Client: The site centres on a loop proline, just after a pair of aspartates, in the PpiC domain of the chaperone SurA from Methylococcus capsulatus.

The target is: DREYRLGHILIATPREASPDEVKKARERADRVVKELKAGLDFKDASIRYSDDPQALEGGDLGWRKLSEIPSHIAEVVGGMKDGEVSDPIRSPGGYHIVKMLA

The starting nanobody, numbered sequentially along its chain, is: EVQLQASGGGLVQAGGSLRLSCAASGSSISNLQVAWYRQSPGKERELVAKSYRSGTYIADSVKGRFTISNDAAKNTVDLQMNSLKPEDTAVYYCNAVGIDYGVLGIDVTFVWGQGTQVTVSS

Predicted complex (target, then binder):
Amino acid sequence: DREYRLGHILIATPREASPDEVKKARERADRVVKELKAGLDFKDASIRYSDDPQALEGGDLGWRKLSEIPSHIAEVVGGMKDGEVSDPIRSPGGYHIVKMLA
Amino acid sequence: EVQLQASGGGLVQAGGSLRLSCAASGSSISNLQVAWYRQSPGKERELVAKSYRSGTYIADSVKGRFTISNDAAKNTVDLQMNSLKPEDTAVYYCNAVGIDYGVLGIDVTFVWGQGTQVTVSS
């Protein structure tokens, strides 16, 4: 019922990524989160760092219900305050970084 | 299964031009973010440009000299490199990411092409 407006950055991993590939992706994701918390604009971070095809529009997913978002991301989103940037969230496709835009 | 073939590298004198091509098979480029990266010896791989449909990004280090475009008929994403400098010498790689934003999760395609050498002589 409730809608959330989210920013999204993907740090992708190969299908069936090795433990080492996952570790390196996490390290890249951690650096992005650190830069965001240090003041890097989320839109700029998305354009530069995100592997998500929509990153070139700044990573804004628009308004979404929790049912429209993958469950492992939705669980994190449900606990976020406006303006908050998540820690990296693991999925089979990589690490997700989300920001609560509204 | 998505595969990428990079081509168009070579030796060119400073001030010259080259056009690199990243040919995709297994998917339409309209479904993929395609990026060009480069790597010089002893340095980390760096993003040069990326494209998804009408959206593009060009790194500051090459802005004004390089452009990225797609060719739907050939299913390629091309990097036009003008006003080349010796510091542009590197192996250039293309990468593709495709995402299906299905209800239950994200299914991600993530592939690299083989590199193509670009050498710019002074």

Consultant: That proline is target P53, touched by binder Q33, Y52 and I99. Every structure and binding change here is computed, not measured. We compare each candidate with the reference, the best design so far.

Client: Does Y52→M outperform the reference?

Consultant: No, it is predicted to underperform badly. The CDR2 tyrosine rests against target P53, while methionine yields no reliable pose. It may be a poor substitute for a ring lying against proline.

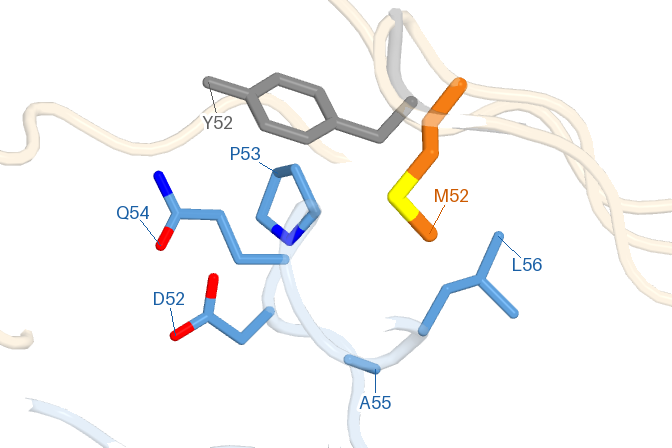
Y52→M near target P53 and L56, with the old side chain gray, the new one orange and target residues blue. Dashes in these pictures mark polar contacts in a single prediction; the text goes by what most predictions agree on, which may be fewer bonds.

Client: Suppose I claim Y57→F/F110→G binds better. Do you agree?

Consultant: I disagree; predicted binding is far worse, with no dependable pose. In the reference, CDR2's Y57 meets target I47, and CDR3's F110 covers target A12, T13 and P14. Stripping away that covering ring looks costly, but neither edit is isolated.

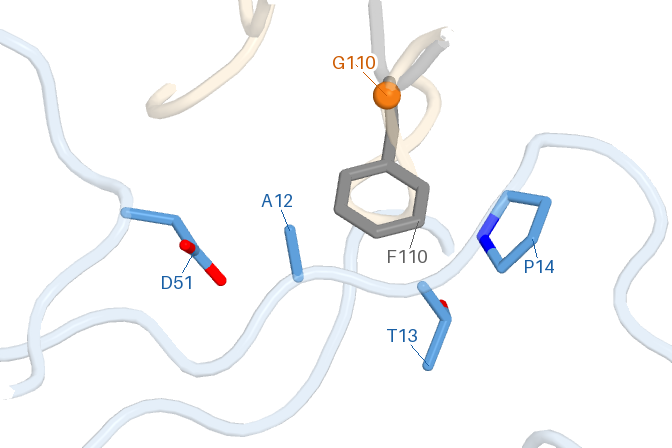
F110→G laid onto the earlier pose, beside target A12, T13 and P14.

Client: With Y52→R/Y101→R, is binding tightened or loosened?

Consultant: Loosened, by the look of the prediction. The edits replace the ring on target P53 and the CDR3 tyrosine hydrogen-bonded to target D52. Where the arginines settle is uncertain.

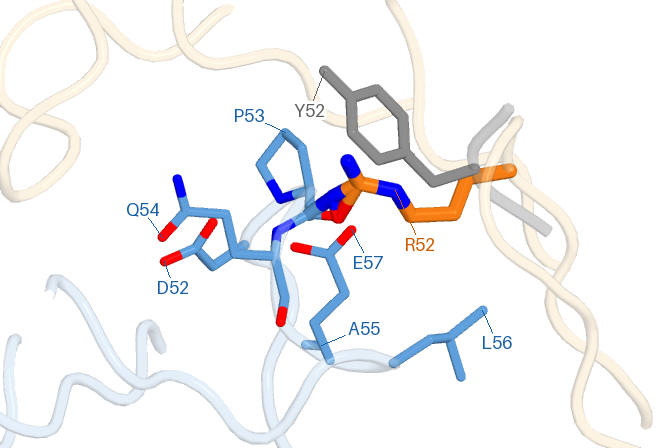
Y52→R near target P53 and E57.

Client: How would you classify Q33→H/V97→H/I99→N/F110→R?

Consultant: As strongly affinity-reducing, in the model. Binder Q33 and V97 originally touch target D51, I99 meets target L10 and P53, and F110 covers the stretch around target P14. Polar replacements probably spoil that packing, though no convincing pose emerges to show how.

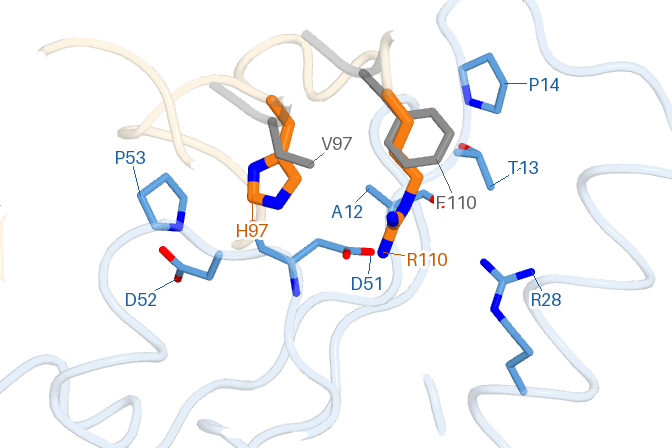
F110→R and V97→H laid onto the earlier pose, near target P14 and D51.

Client: Does Q33→L/I99→W leave binding better or worse?

Consultant: Far better, as computed, and this becomes the reference. In CDR1, L33 still touches target D51 but gives up glutamine's hydrogen bond to its backbone. In CDR3, W99 now bonds to that backbone and lies against target D51 through P53, leaving L10. Binder Y101 loses its bond to target D52. Either edit could account for the gain.

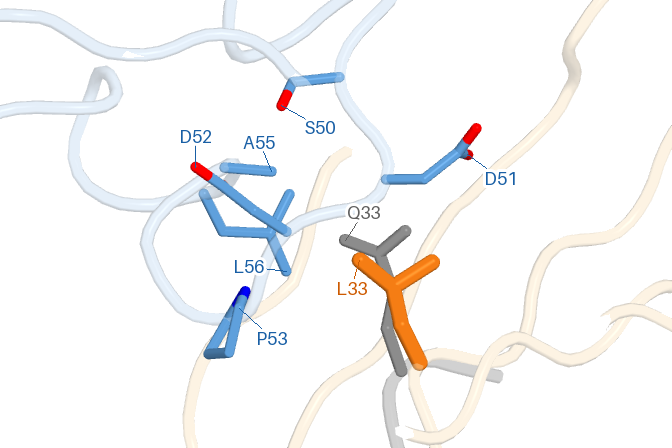
Q33→L near target D51 and P53.

Client: Does Y52→K/G55→L/V103→R/I106→W outperform that reference?

Consultant: Yes, it is predicted to, and all four edits carry forward in a shifted pose. Binder K52 trades ring packing for a hydrogen bond to target P53's backbone and a salt bridge with target E57. L55 packs against target L56 and E57, where glycine hardly reached. In CDR3, R103 gives up valine's contacts with target Q54 and L61. W106 exchanges a backbone bond to target G93 for a broad, largely nonpolar patch including L61, I69, P70 and I73. That surface should suit a large ring, though no edit earns sole credit.

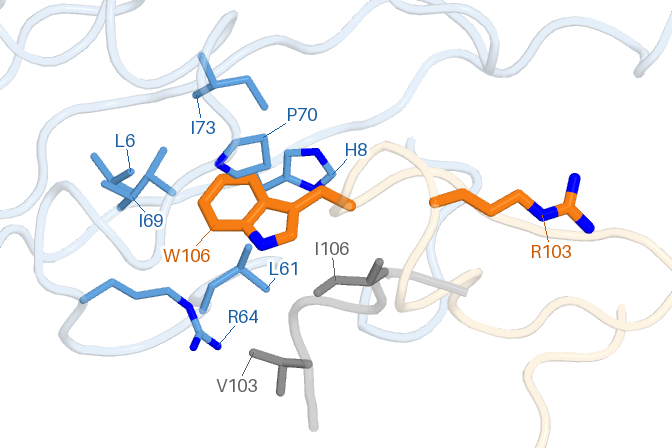
I106→W and V103→R near target L61, I69, P70 and I73, with the old binder laid onto the new pose.

Client: Agree or disagree: L32→Y/L104→S makes a better binder.

Consultant: Disagree; predicted binding is about equal, so the reference stays. Neither residue at CDR1 position 32 steadily engages the target, and serine in CDR3 forfeits only a glancing contact with target P70 and H72.

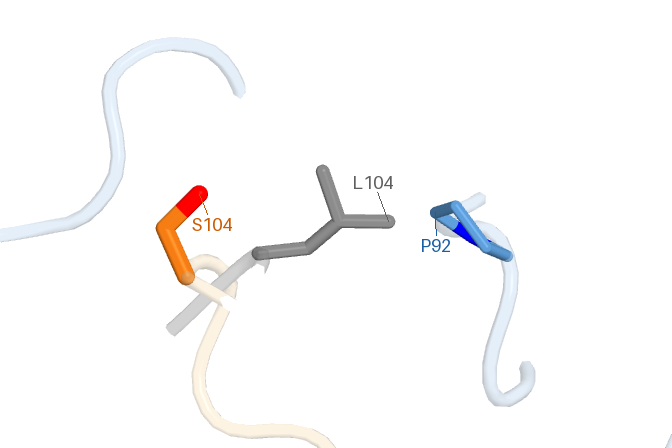
L104→S with target P92.

Client: Does L104→S alone tighten or loosen binding?

Consultant: Seemingly neither, in the model. Leucine's light brush with target P70 and H72 again disappears, suggesting it contributes little.

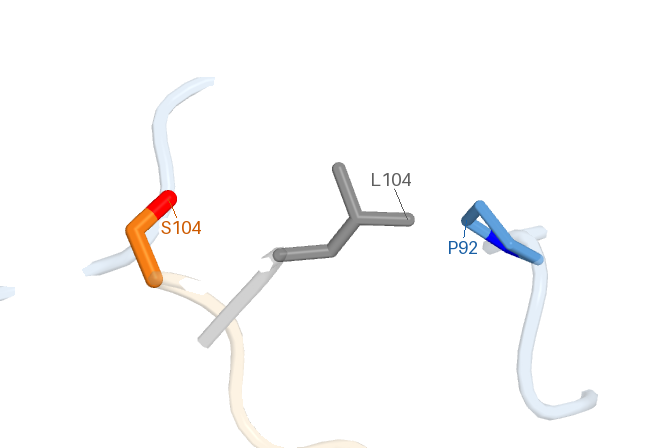
L104→S, shown alongside target P92.

Client: Is K52→Y/V97→N/W99→I/L104→F enhancing, reducing or neutral?

Consultant: Predicted to be affinity-reducing. Binder Y52 packs against target P53 but loses lysine's hydrogen bond and salt bridge. N97 moves from target P53 to D51, I99 keeps only P53 of tryptophan's partners, and F104 finds no steady contact. The pose shifts and polar links to target R48 break, so blame is hard to assign.

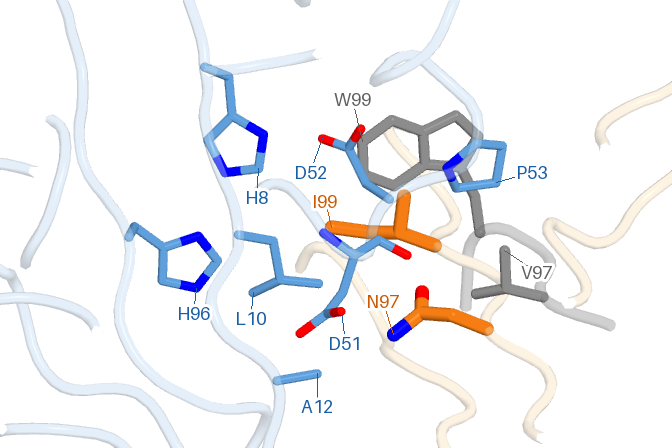
W99→I and V97→N near target H8, D51 and P53.

Client: Tell me whether V108→T binds better or worse.

Consultant: Worse, according to the prediction. This CDR3 valine sits against target L10, D52 and P53, while threonine retains only P53. They are similar in size, so the likely problem is a hydroxyl where target L10 favors a methyl.

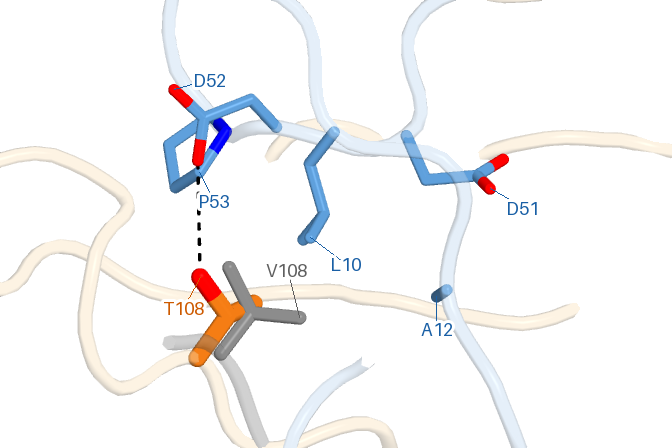
V108→T beside target L10, D52 and P53.

Client: Does R53→K/L55→V/T56→P/Y57→I beat the reference?

Consultant: No, its computed binding falls far short, without a trustworthy pose. In the reference's CDR2, R53 pairs with target E57, L55 covers target L56 and E57, T56 grazes target L56, and Y57 engages target I47 and R48. Shorter side chains may not reach, and proline may distort the loop.

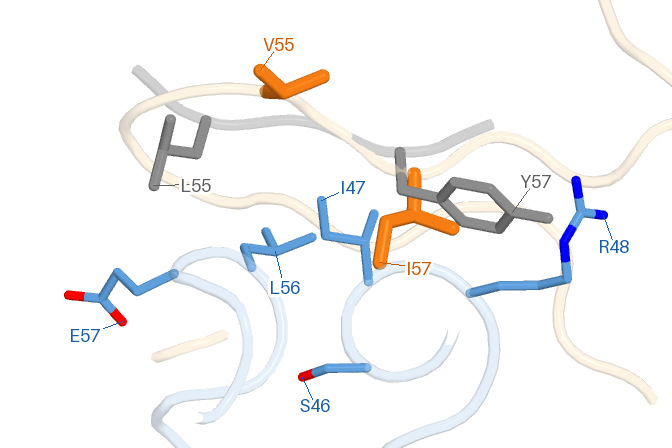
Y57→I and L55→V laid onto the earlier pose, near target I47, R48, L56 and E57.

Client: Would you agree that K52→Y/W106→D binds better?

Consultant: No; it is expected to bind worse. The pose shifts, with binder Y52 only skimming target P53 and L56, and lysine's salt bridge gone. D106 brushes target S91 and P92, abandoning tryptophan's patch, which probably has little to offer a small charged group.

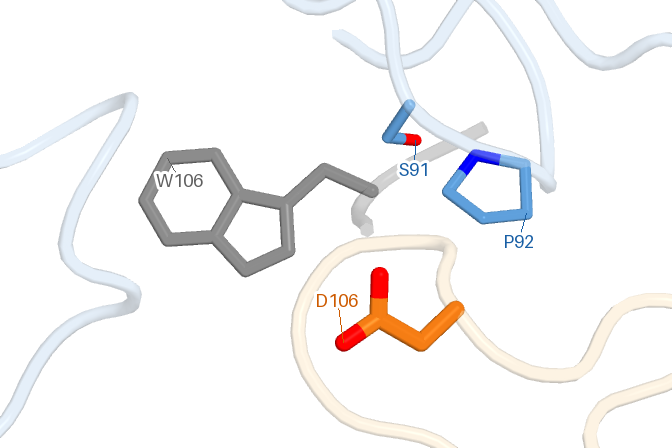
W106→D near target S91 and P92, with the old binder laid onto the new pose.

Client: Is binding tighter or looser with L32→Y/T56→S?

Consultant: Apparently neither, as modelled. Binder position 32 still lacks a steady partner, and S56 grazes target L56 as threonine does. The salt bridges to target E57 vanish, which suggests they are dispensable.

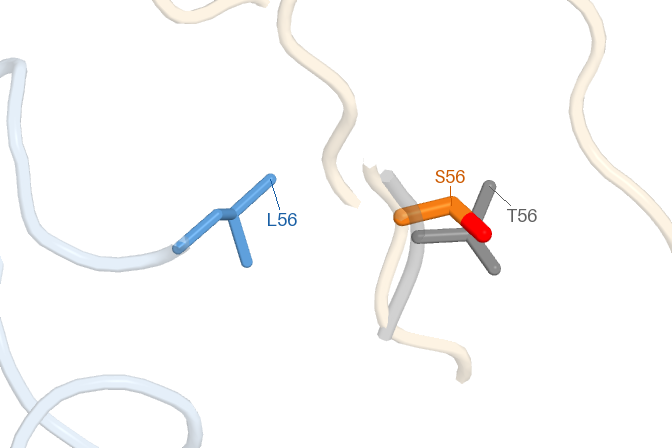
T56→S beside target L56.

Client: How do you classify W99→I by itself?

Consultant: Affinity-enhancing in the prediction, making it the new reference. Tryptophan contacts target H8, D52 and P53, while isoleucine contacts L10 and P53, a nonpolar pair that a compact branched side chain may fit better. This reversal hints that Q33→L drove the earlier gain, although the pose has since changed.

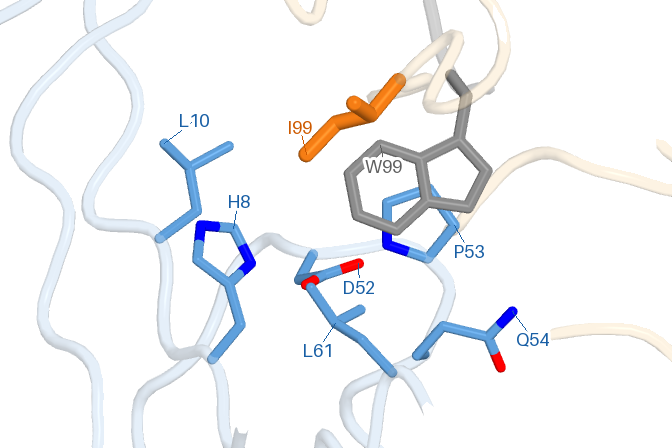
W99→I near target H8, L10, D52 and P53.

Client: Is L33→M/T56→Y/Y101→S/F110→R better or worse?

Consultant: Predicted binding is far worse. Binder M33 swaps target L56 for P53, and Y56 remains marginal. S101 loses tyrosine's hydrogen bonds to target H8 and D52 and its packing against L61. R110 leaves target A12 through P14 to bond with D51's backbone. The lost rings are plausible causes, though not isolated ones.

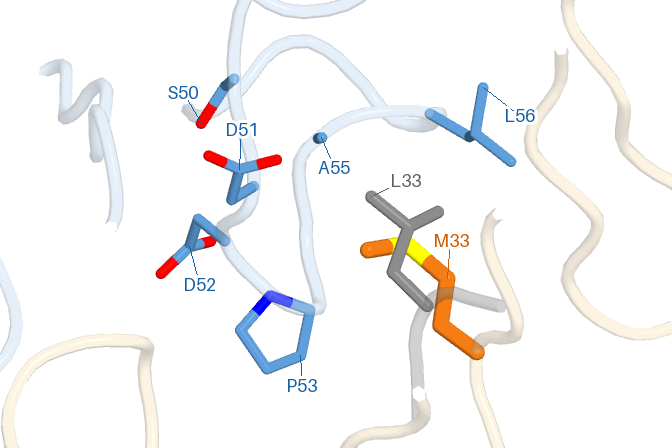
L33→M near target D51, P53 and L56.

Client: Does Y101→N/W106→F outperform the reference?

Consultant: No, it is modelled as far weaker, in a shifted pose. Binder F106 still covers tryptophan's patch, whereas N101 loses tyrosine's hold on target H8, D52 and L61. That points toward position 101 without proving it.

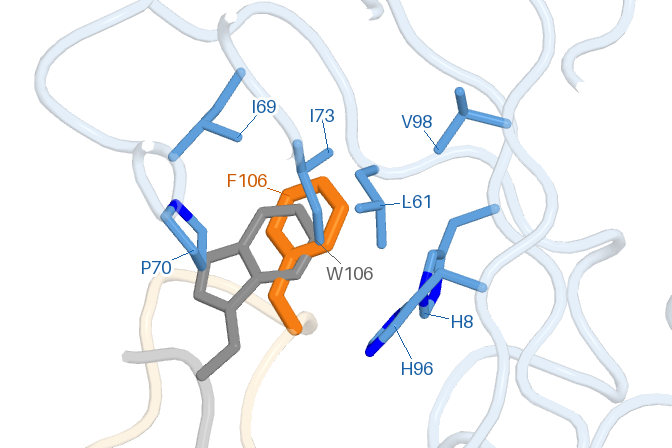
W106→F beside target H8, L61, I69, P70 and I73.

Client: Which design comes out best overall?

Consultant: The one carrying Q33→L/Y52→K/G55→L/V103→R/I106→W, with I99 restored. It is predicted to bind far better than the start, with a confidently modelled interface.

Its sequence is: EVQLQASGGGLVQAGGSLRLSCAASGSSISNLLVAWYRQSPGKERELVAKSKRSLTYIADSVKGRFTISNDAAKNTVDLQMNSLKPEDTAVYYCNAVGIDYGRLGWDVTFVWGQGTQVTVSS

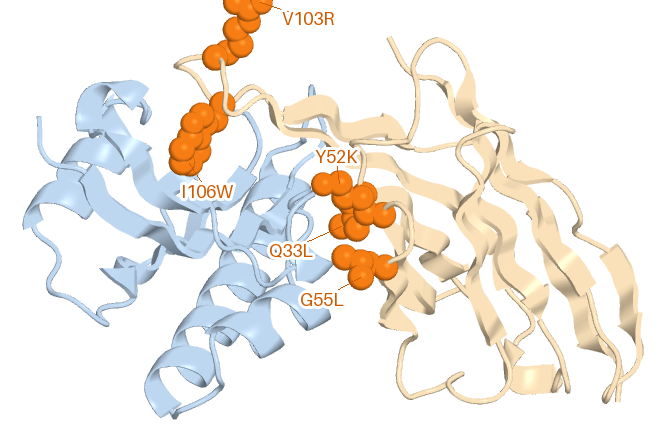
The final complex, with the target pale blue, the binder pale orange and side chains that differ from the start as orange spheres.

Client: So what does this target want from a binder?

Consultant: The predictions favor nonpolar packing edged with hydrogen bonds. In CDR3, that means compact I99 and V108 against target L10, Y101 bonding to target H8 and D52, a large ring at 106 on the patch around target P70, and F110 over target A12 through P14.

Elsewhere, they favor binder L33 and L55 against target L56, K50 and K52 bonding to the target backbone, and Y57 and framework D60 holding target R48. Many of these preferences rest on grouped edits or contacts alone.

Binder positions 32 and 104 look tolerant. Avoid methionine at 52 and threonine at 108, and be wary of small or charged replacements for the rings at 101, 106 and 110.